# Side-chain substitutions in a minibinder against RuvC

The starting design is a 69-residue minibinder directed at the bacterial crossover junction endodeoxyribonuclease RuvC, which resolves Holliday junctions. Its single strand pairs with target strands on both sides, its first helix meets target helices and a loop, and its long second helix lies across the target's sheet and neighbouring helices.

Target sequence: MTGFGVVEALSRGGKACAWGAIRTEPGSPIPLRLRIIYDELNGLLEKWSPSLLALEEVFVLKQFPKAAIQLGEVRGVIYLAAQEMDIPVVELKPTEVKSALTGSGRADKEQMKKAIRQILRIENPLSSSHAGDALALALTGLSRNKNFHW

Starting binder sequence: QVALNYRSPPGGRVLILVSALGAFAAAEAAAEELGEEELEEILEEIEEETMRRTLMMAAAVMRLIEQQQ

Computed backbone of the complex, before any changes:
């Protein structure tokens, strides 16, 4: 799964134009998953004509080298699609995201939810997912040097 | 500095991407030790976190663009 959003900078603040997910079937072959990501990404680039692609910076988990390779393969597909349309790519670290939202790279989840709601004018708070956070941390792993086992 | 030091035109659109393919791959590699129901629960949690991070990124990008105007 790859999450996407399209935002437009307006003189009166930002506007969320679209958001959703690029989904691939669990257990499908990697080449097919990459093709789906590439094709759907090209569709988004053509539809929205963005001037910039912002990508979350991925951390490598030493204990899961196959997962790290697959993350690199997805990054390659993203950079290729962007380059074909002459669209620059920037990568944001999680701490940079938190700092931009709250002025602190150490903001807690409630501060993050409040900032997001104010900026995106979203009325519903984001759901909490401790297990999802732990799994994502285990997979991105760098600032969380723990042995994560399933 | 901030990643949006890269020049974007005013009024432009930013496409935000957050990939969970690596998290999905790790969950599938662990699936041999899990039942189908446990795997589905983990995959759903990965999807929720990915969408939360996508919204966080969207909000951060909008804030950074506004700071440059």
């Amino acid at each position: 799964m790859t999450g996407f959003g399209v935002v437009e900078a307006l003189s009166r603040g930002g506007k969320a134009c679209a958001w959703g997910a690029i989904r691939t079937e669990p257990g499908s072959p990697i080449p097919l998953r990459l093709r789906i990501i590439y094709d759907e990404l090209n569709g988004l680039l053509e539809k929205w004509s963005p001037s910039l692609l912002a990508l979350e910076e991925v951390f490598v988990l030493k204990q899961f080298p196959k997962a790290a390779i697959q993350l690199g393969e997805v990054r390659g597909v993203i950079y290729l699609a962007a380059q074909e349309m002459d669209i620059p790519v920037v990568e944001l670290k999680p701490t940079e995201v938190k700092s931009a939202l709250t002025g602190s790279g150490r903001a807690d989840k409630e501060q993050m939810k409040k900032a997001i709601r104010q900026i995106l004018r979203i009325e519903n708070p984001l759901s909490s997912s401790h297990a999802g956070d732990a799994l994502a941390l285990a997979l991105t792993g760098l600032s969380r040097n723990k042995n994560f086992h399933w | 500095q901030v990643a949006l030091n890269y020049r974007s035109p005013p009024g432009g659109r930013v496409l935000i991407l957050v990939s969970a393919l690596g998290a999905f791959a790790a969950a599938e590699a662990a699936a041999e030790e899990l039942g189908e129901e446990e795997l589905e629960e983990i995959l759903e949690e990965i999807e929720e976190e990915t969408m939360r991070r996508t919204l966080m990124m969207a909000a951060a990008v909008m804030r950074l663009i506004e700071q440059q105007q």

Nothing here was assayed: all structures and effects on binding are a model's predictions. Each candidate is compared with the reference, the best design up to that point.

## A26F

A26F, in the first helix, is predicted to be neutral. Alanine only grazes target Ala67, whereas phenylalanine reaches target Phe64. Binder Ala25 loses its own contact with target Ala67, which may offset the gain, and alanine is retained.

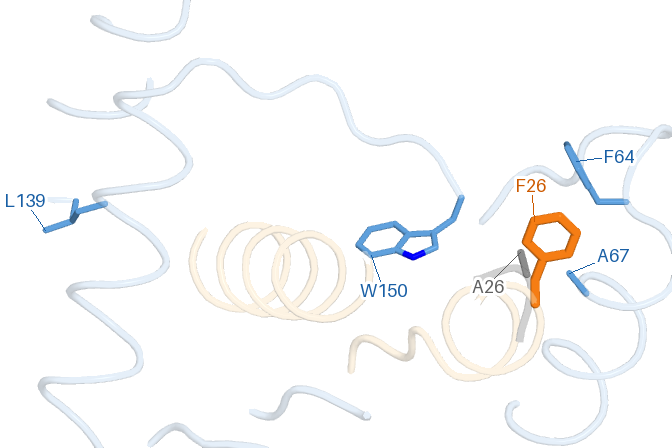
A26F near target Phe64 and Ala67, with the old side chain gray, the new one orange and target residues blue. Throughout, dashed lines are the polar contacts of just the one model drawn; the description keeps to bonds found in a majority of the models.

## G11N

G11N, in the strand, leaves predicted binding about the same. Glycine's backbone hydrogen bond with target Ala9 gives way to hydrogen bonds from asparagine to target Ser51 and the Ser49 backbone. The exchange appears even, and the reference stands.

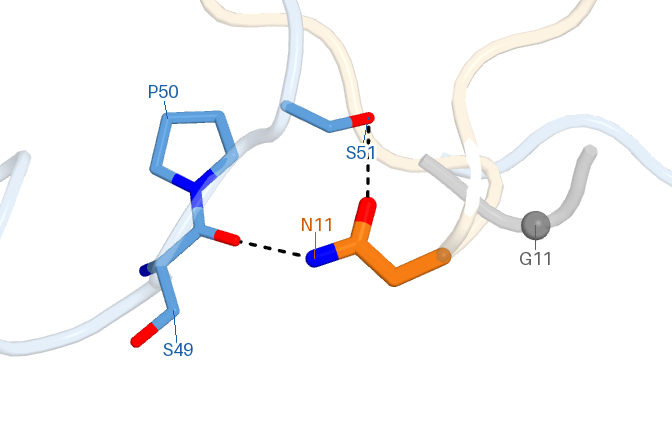
G11N beside target Ser49, Pro50 and Ser51, with the old binder overlaid on the new pose.

## L21E

With L21E, in the first helix, predicted binding is much stronger. Leucine rests against target Val74. Glutamate keeps that contact, adds target Ile37, and hydrogen-bonds to target Thr24 and the Met1 backbone. The site seems to suit a side chain whose methylene groups cover nonpolar surface while its tip accepts hydrogen bonds. This candidate becomes the reference.

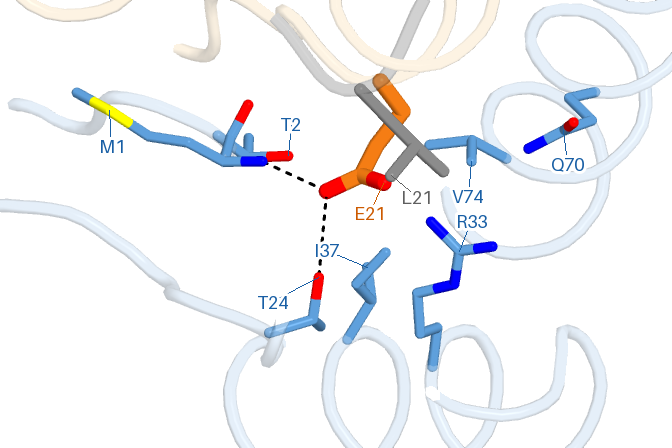
L21E among target Met1, Thr24, Ile37 and Val74.

## E21F

E21F is predicted to diminish binding greatly. The ring touches target Ile30, Arg33, Ile37, Gln70 and Val74, but cannot reproduce glutamate's hydrogen bonds to target Met1 and Thr24. Broader packing apparently does not replace those polar interactions, so the binder keeps Glu21.

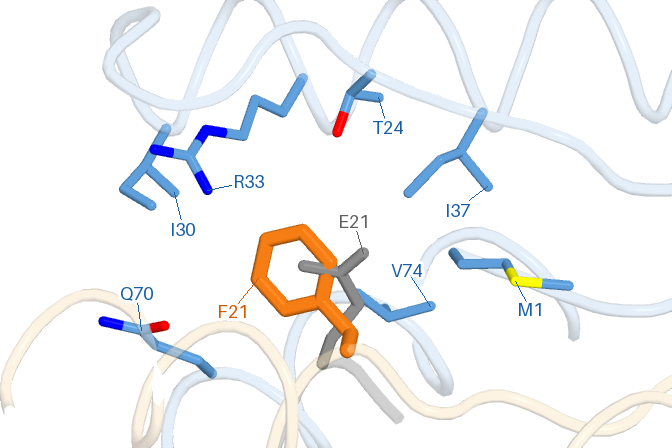
E21F with target Met1, Thr24, Ile30, Arg33, Ile37, Gln70 and Val74.

## T54R

T54R, in the second helix, is predicted to be strongly deleterious and is not kept. Like threonine, arginine lies against target Gly3, Phe4 and Trp19, and it adds a hydrogen bond to the target's Gly20 backbone. However, binder Met51, one turn away, loses contact with target Met1, Trp19 and Gly20. The long, charged side chain probably crowds a space that fits threonine.

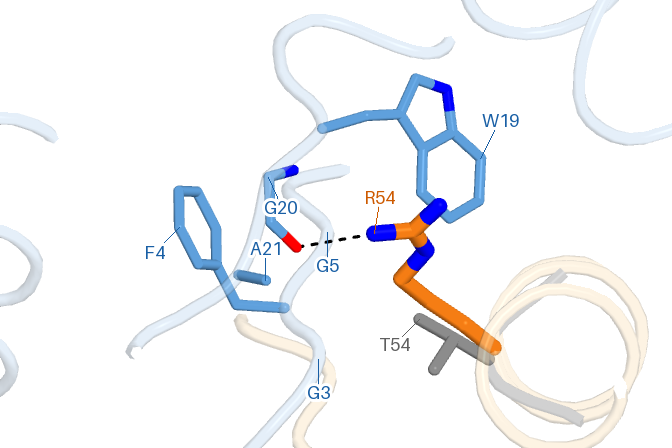
T54R against target Gly3, Phe4, Trp19 and Gly20.

## A58M

A58M, further along the same helix, is predicted to boost binding. Alanine scarcely reaches target Val7, while methionine spreads over Gly5, Val7, Ala16 and Trp19 of the target's sheet. A flexible nonpolar chain plausibly fills space that alanine leaves empty. A58M joins L21E in the reference.

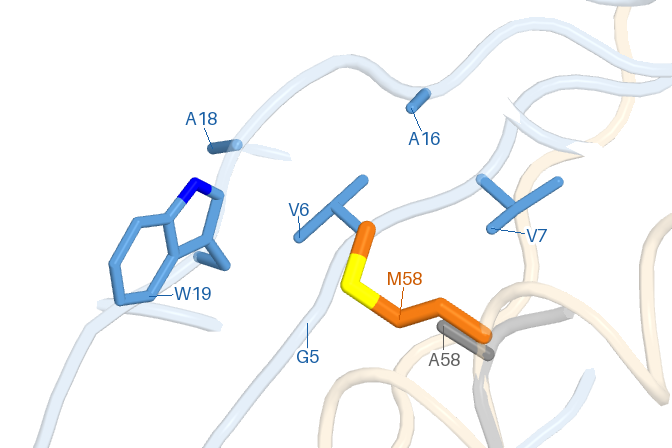
A58M over target Gly5, Val7, Ala16 and Trp19.

## V18T

The strand substitution V18T underperforms in silico and is set aside. Both residues pair with the backbone of target Gly3 and touch target Glu56, so their contacts do not explain the difference. One possibility is that the hydroxyl replacing a methyl group sheds water without finding a new partner.

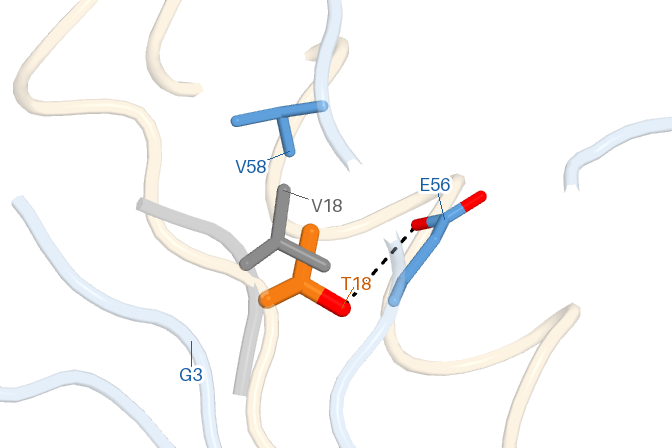
V18T near target Gly3, Glu56 and Val58.

## L17Y

Predicted binding is weaker with L17Y, also in the strand. Tyrosine preserves the backbone pairing and the contacts with target Thr2, Leu41 and Ile78, but exchanges target Phe4 and Leu53 for Leu55. This largely nonpolar pocket probably accommodates leucine better than a longer ring with a polar tip. Leucine stays.

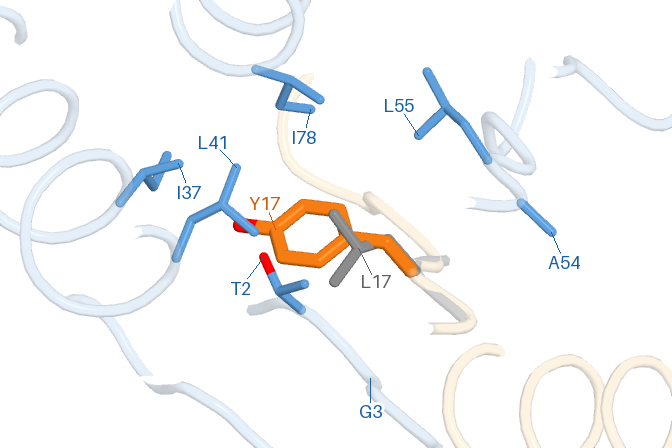
L17Y among target Thr2, Leu41, Leu55 and Ile78.

## L15W

L15W, on the same face of the strand, is predicted to be very harmful. Leucine nestles among target Leu44, Leu45, Pro50 and Leu53. Of these, tryptophan retains only Pro50, and the backbone hydrogen bond with target Ala54 also disappears. The indole seems unable to fit the pocket, and the candidate is dropped.

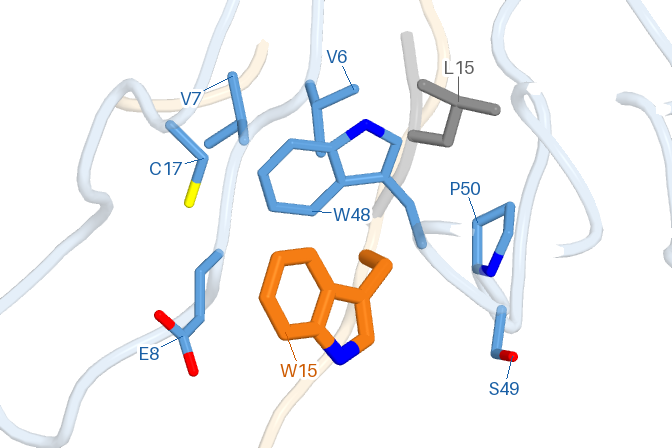
L15W near target Trp48 and Pro50, with the old binder overlaid on the new pose.

## F24I

F24I, in the first helix, is predicted to be harmless. Phenylalanine touches target Met1 and Pro26, and isoleucine only Met1. The ring's extra reach appears to matter little, but with no gain the reference is unchanged.

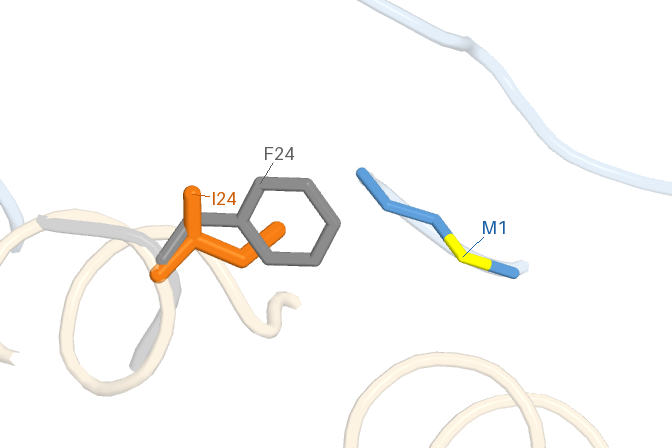
F24I beside target Met1, with the old binder overlaid on the new pose.

## S8I

S8I, in the loop before the strand, outperforms the reference in silico. Serine has no lasting contact with the target, whereas isoleucine lies against target Ala9 and Leu52. Binder Val2, Tyr6 and Pro10 also gain contacts with target Glu96, Pro88 and Leu10, respectively, suggesting that a hydrophobic anchor settles the whole loop. S8I is carried forward with L21E and A58M.

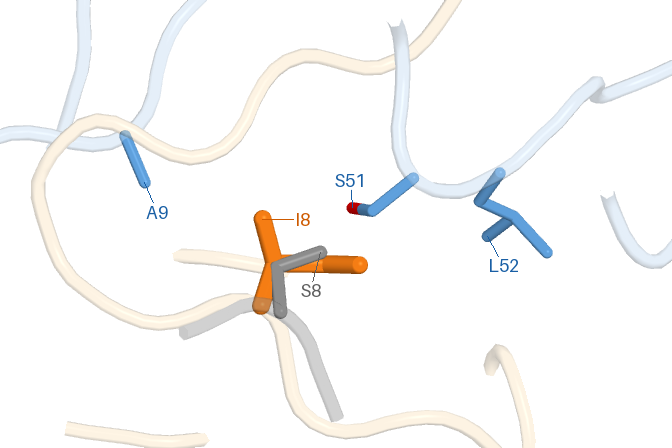
S8I next to target Ala9, Ser51 and Leu52.

## S19A

At the end of the strand, S19A is predicted to be neutral and is not adopted. Both residues merely brush target Met1, Thr2, Leu71 and Val74, with alanine also skimming Ile78. Binder Glu21 shifts a hydrogen bond from target Thr24 to Thr2. The serine hydroxyl seems dispensable.

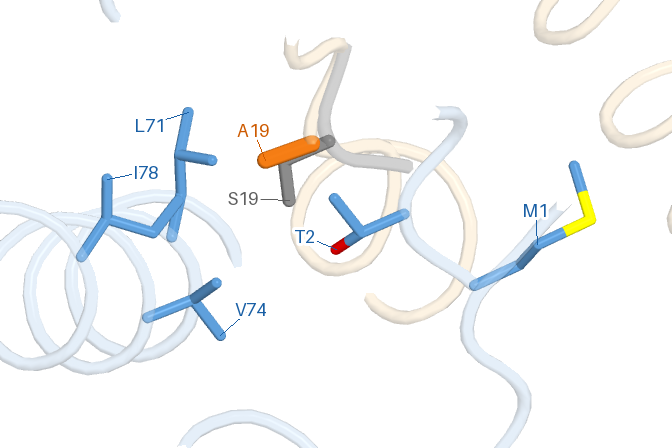
S19A with target Met1, Thr2, Leu71, Val74 and Ile78.

## M62A

M62A, in the second helix, makes little difference to predicted binding. Methionine contacts target Val7, Gly14, Lys15, Ala16, Ile119 and Leu120, and alanine keeps only Gly14. The contacts do not explain this tolerance, a reminder that touching a surface need not contribute much energy. Methionine remains in the reference.

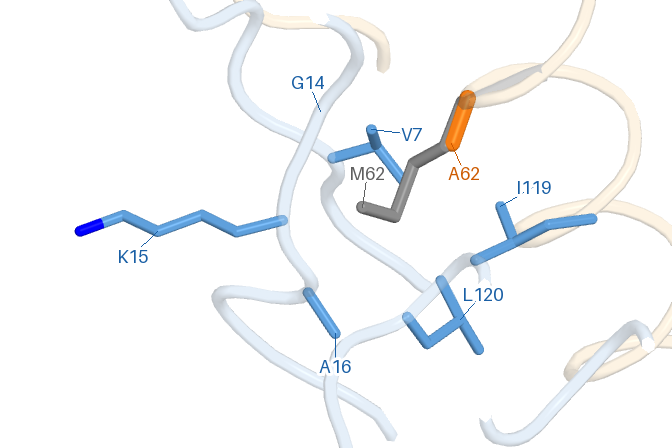
M62A among target Val7, Gly14, Lys15, Ala16, Ile119 and Leu120.

## L15H

L15H underperforms by a wide margin in silico and is discarded. Histidine gives up leucine's contacts with target Leu44, Leu45 and Leu53, lying instead against Val6, Glu8, Trp48 and Pro50. Its backbone pairing moves from target Leu52 and Ala54 to Ser51. As with tryptophan, a ring seems to match this aliphatic pocket poorly and to disturb the strand.

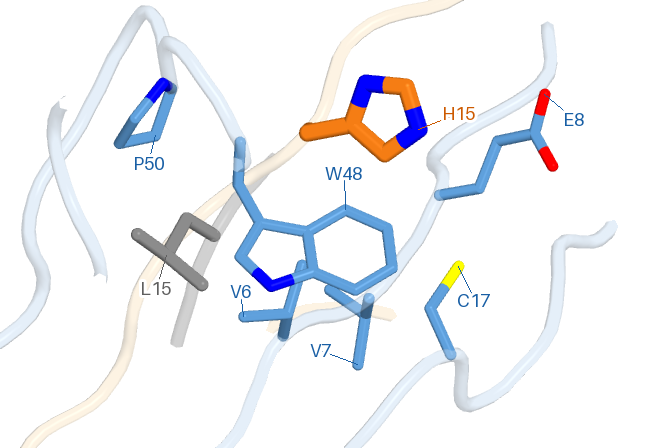
L15H near target Val6, Glu8, Trp48 and Pro50, with the old binder overlaid on the new pose.

## M51E

M51E, in the second helix, is predicted to be neutral. Glutamate keeps methionine's contact with target Met1, loses Trp19 and Gly20, and forms a salt bridge with target Arg23. The ion pair may simply be worth little here, and the reference stands.

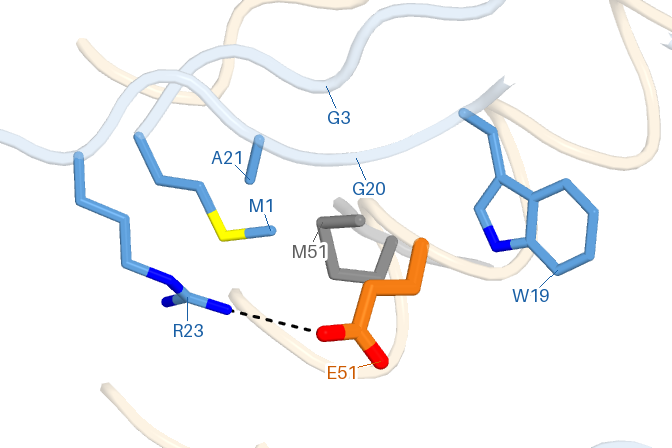
M51E with target Met1, Trp19, Gly20 and Arg23.

## M51K

M51K performs on a par with the reference in silico and is not kept. Lysine retains target Met1, trades Trp19 and Gly20 for target Leu139 and Trp150, and hydrogen-bonds to the Leu139 backbone. It also sits near the like charge of target Arg23. Since opposite charges fare alike, electrostatics probably counts for little at this position.

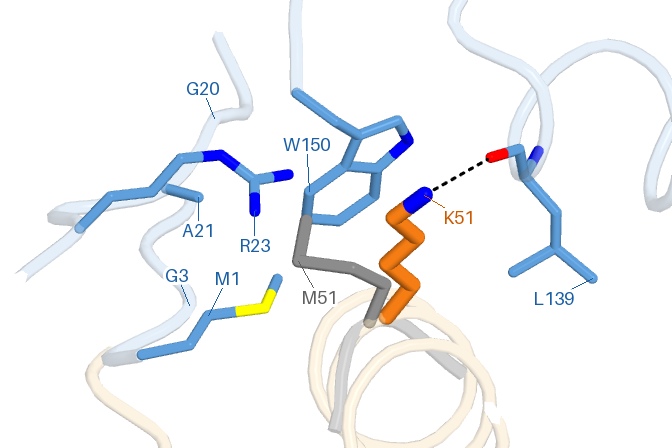
M51K with target Met1, Arg23, Leu139 and Trp150.

## I16V

I16V, in the strand, is predicted to be harmless. Valine keeps the backbone hydrogen bond and packing with target Gly5 but no longer reaches target Val7. Both residues are β-branched and favor strands, which may be enough here. The reference keeps isoleucine.

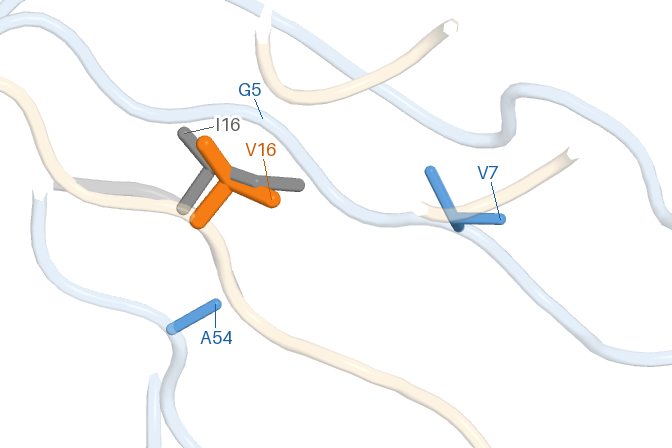
I16V near target Gly5, Val7 and Ala54.

## M51R

Predicted binding is essentially unchanged by M51R, which is not adopted. Arginine loses methionine's packing with target Met1, Trp19 and Gly20 and approaches the positive charge of target Arg23. Together with the glutamate and lysine results, this suggests that the interface depends little on this side chain.

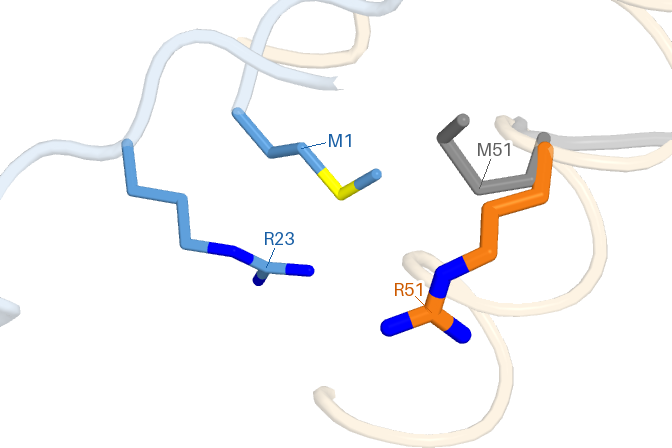
M51R beside target Met1 and Arg23, with the old binder overlaid on the new pose.

## S8I+L21E+A58M

The best design of the series is S8I+L21E+A58M. Its predicted binding is much stronger than that of the starting design, and its interface is modelled with confidence.

Final binder sequence: QVALNYRIPPGGRVLILVSAEGAFAAAEAAAEELGEEELEEILEEIEEETMRRTLMMMAAVMRLIEQQQ

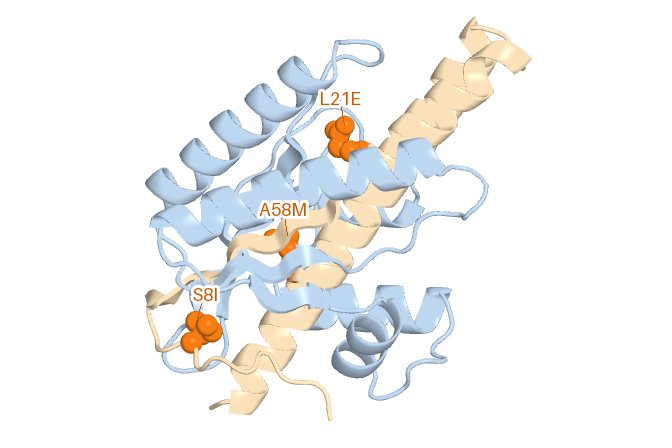
The final complex, with the target pale blue, the binder pale orange and the side chains of S8I+L21E+A58M as orange spheres.

The predictions favor a binder whose strand pairs with the target on both edges and carries aliphatic side chains: leucine at binder positions 15 and 17, and valine at 18. At binder position 21 they favor glutamate, which combines nonpolar contact with hydrogen bonds to target Met1 and Thr24. They also favor hydrophobic residues that reach the target's sheet, namely isoleucine at binder position 8 and methionine at 58.

Binder positions 11, 16, 19, 24, 26, 51 and 62 tolerate the substitutions tried, without predicted gain. The changes to avoid, according to the predictions, are aromatic rings at 15, 17 or 21, a hydroxyl group at 18, and a long, charged side chain in place of the compact threonine at 54.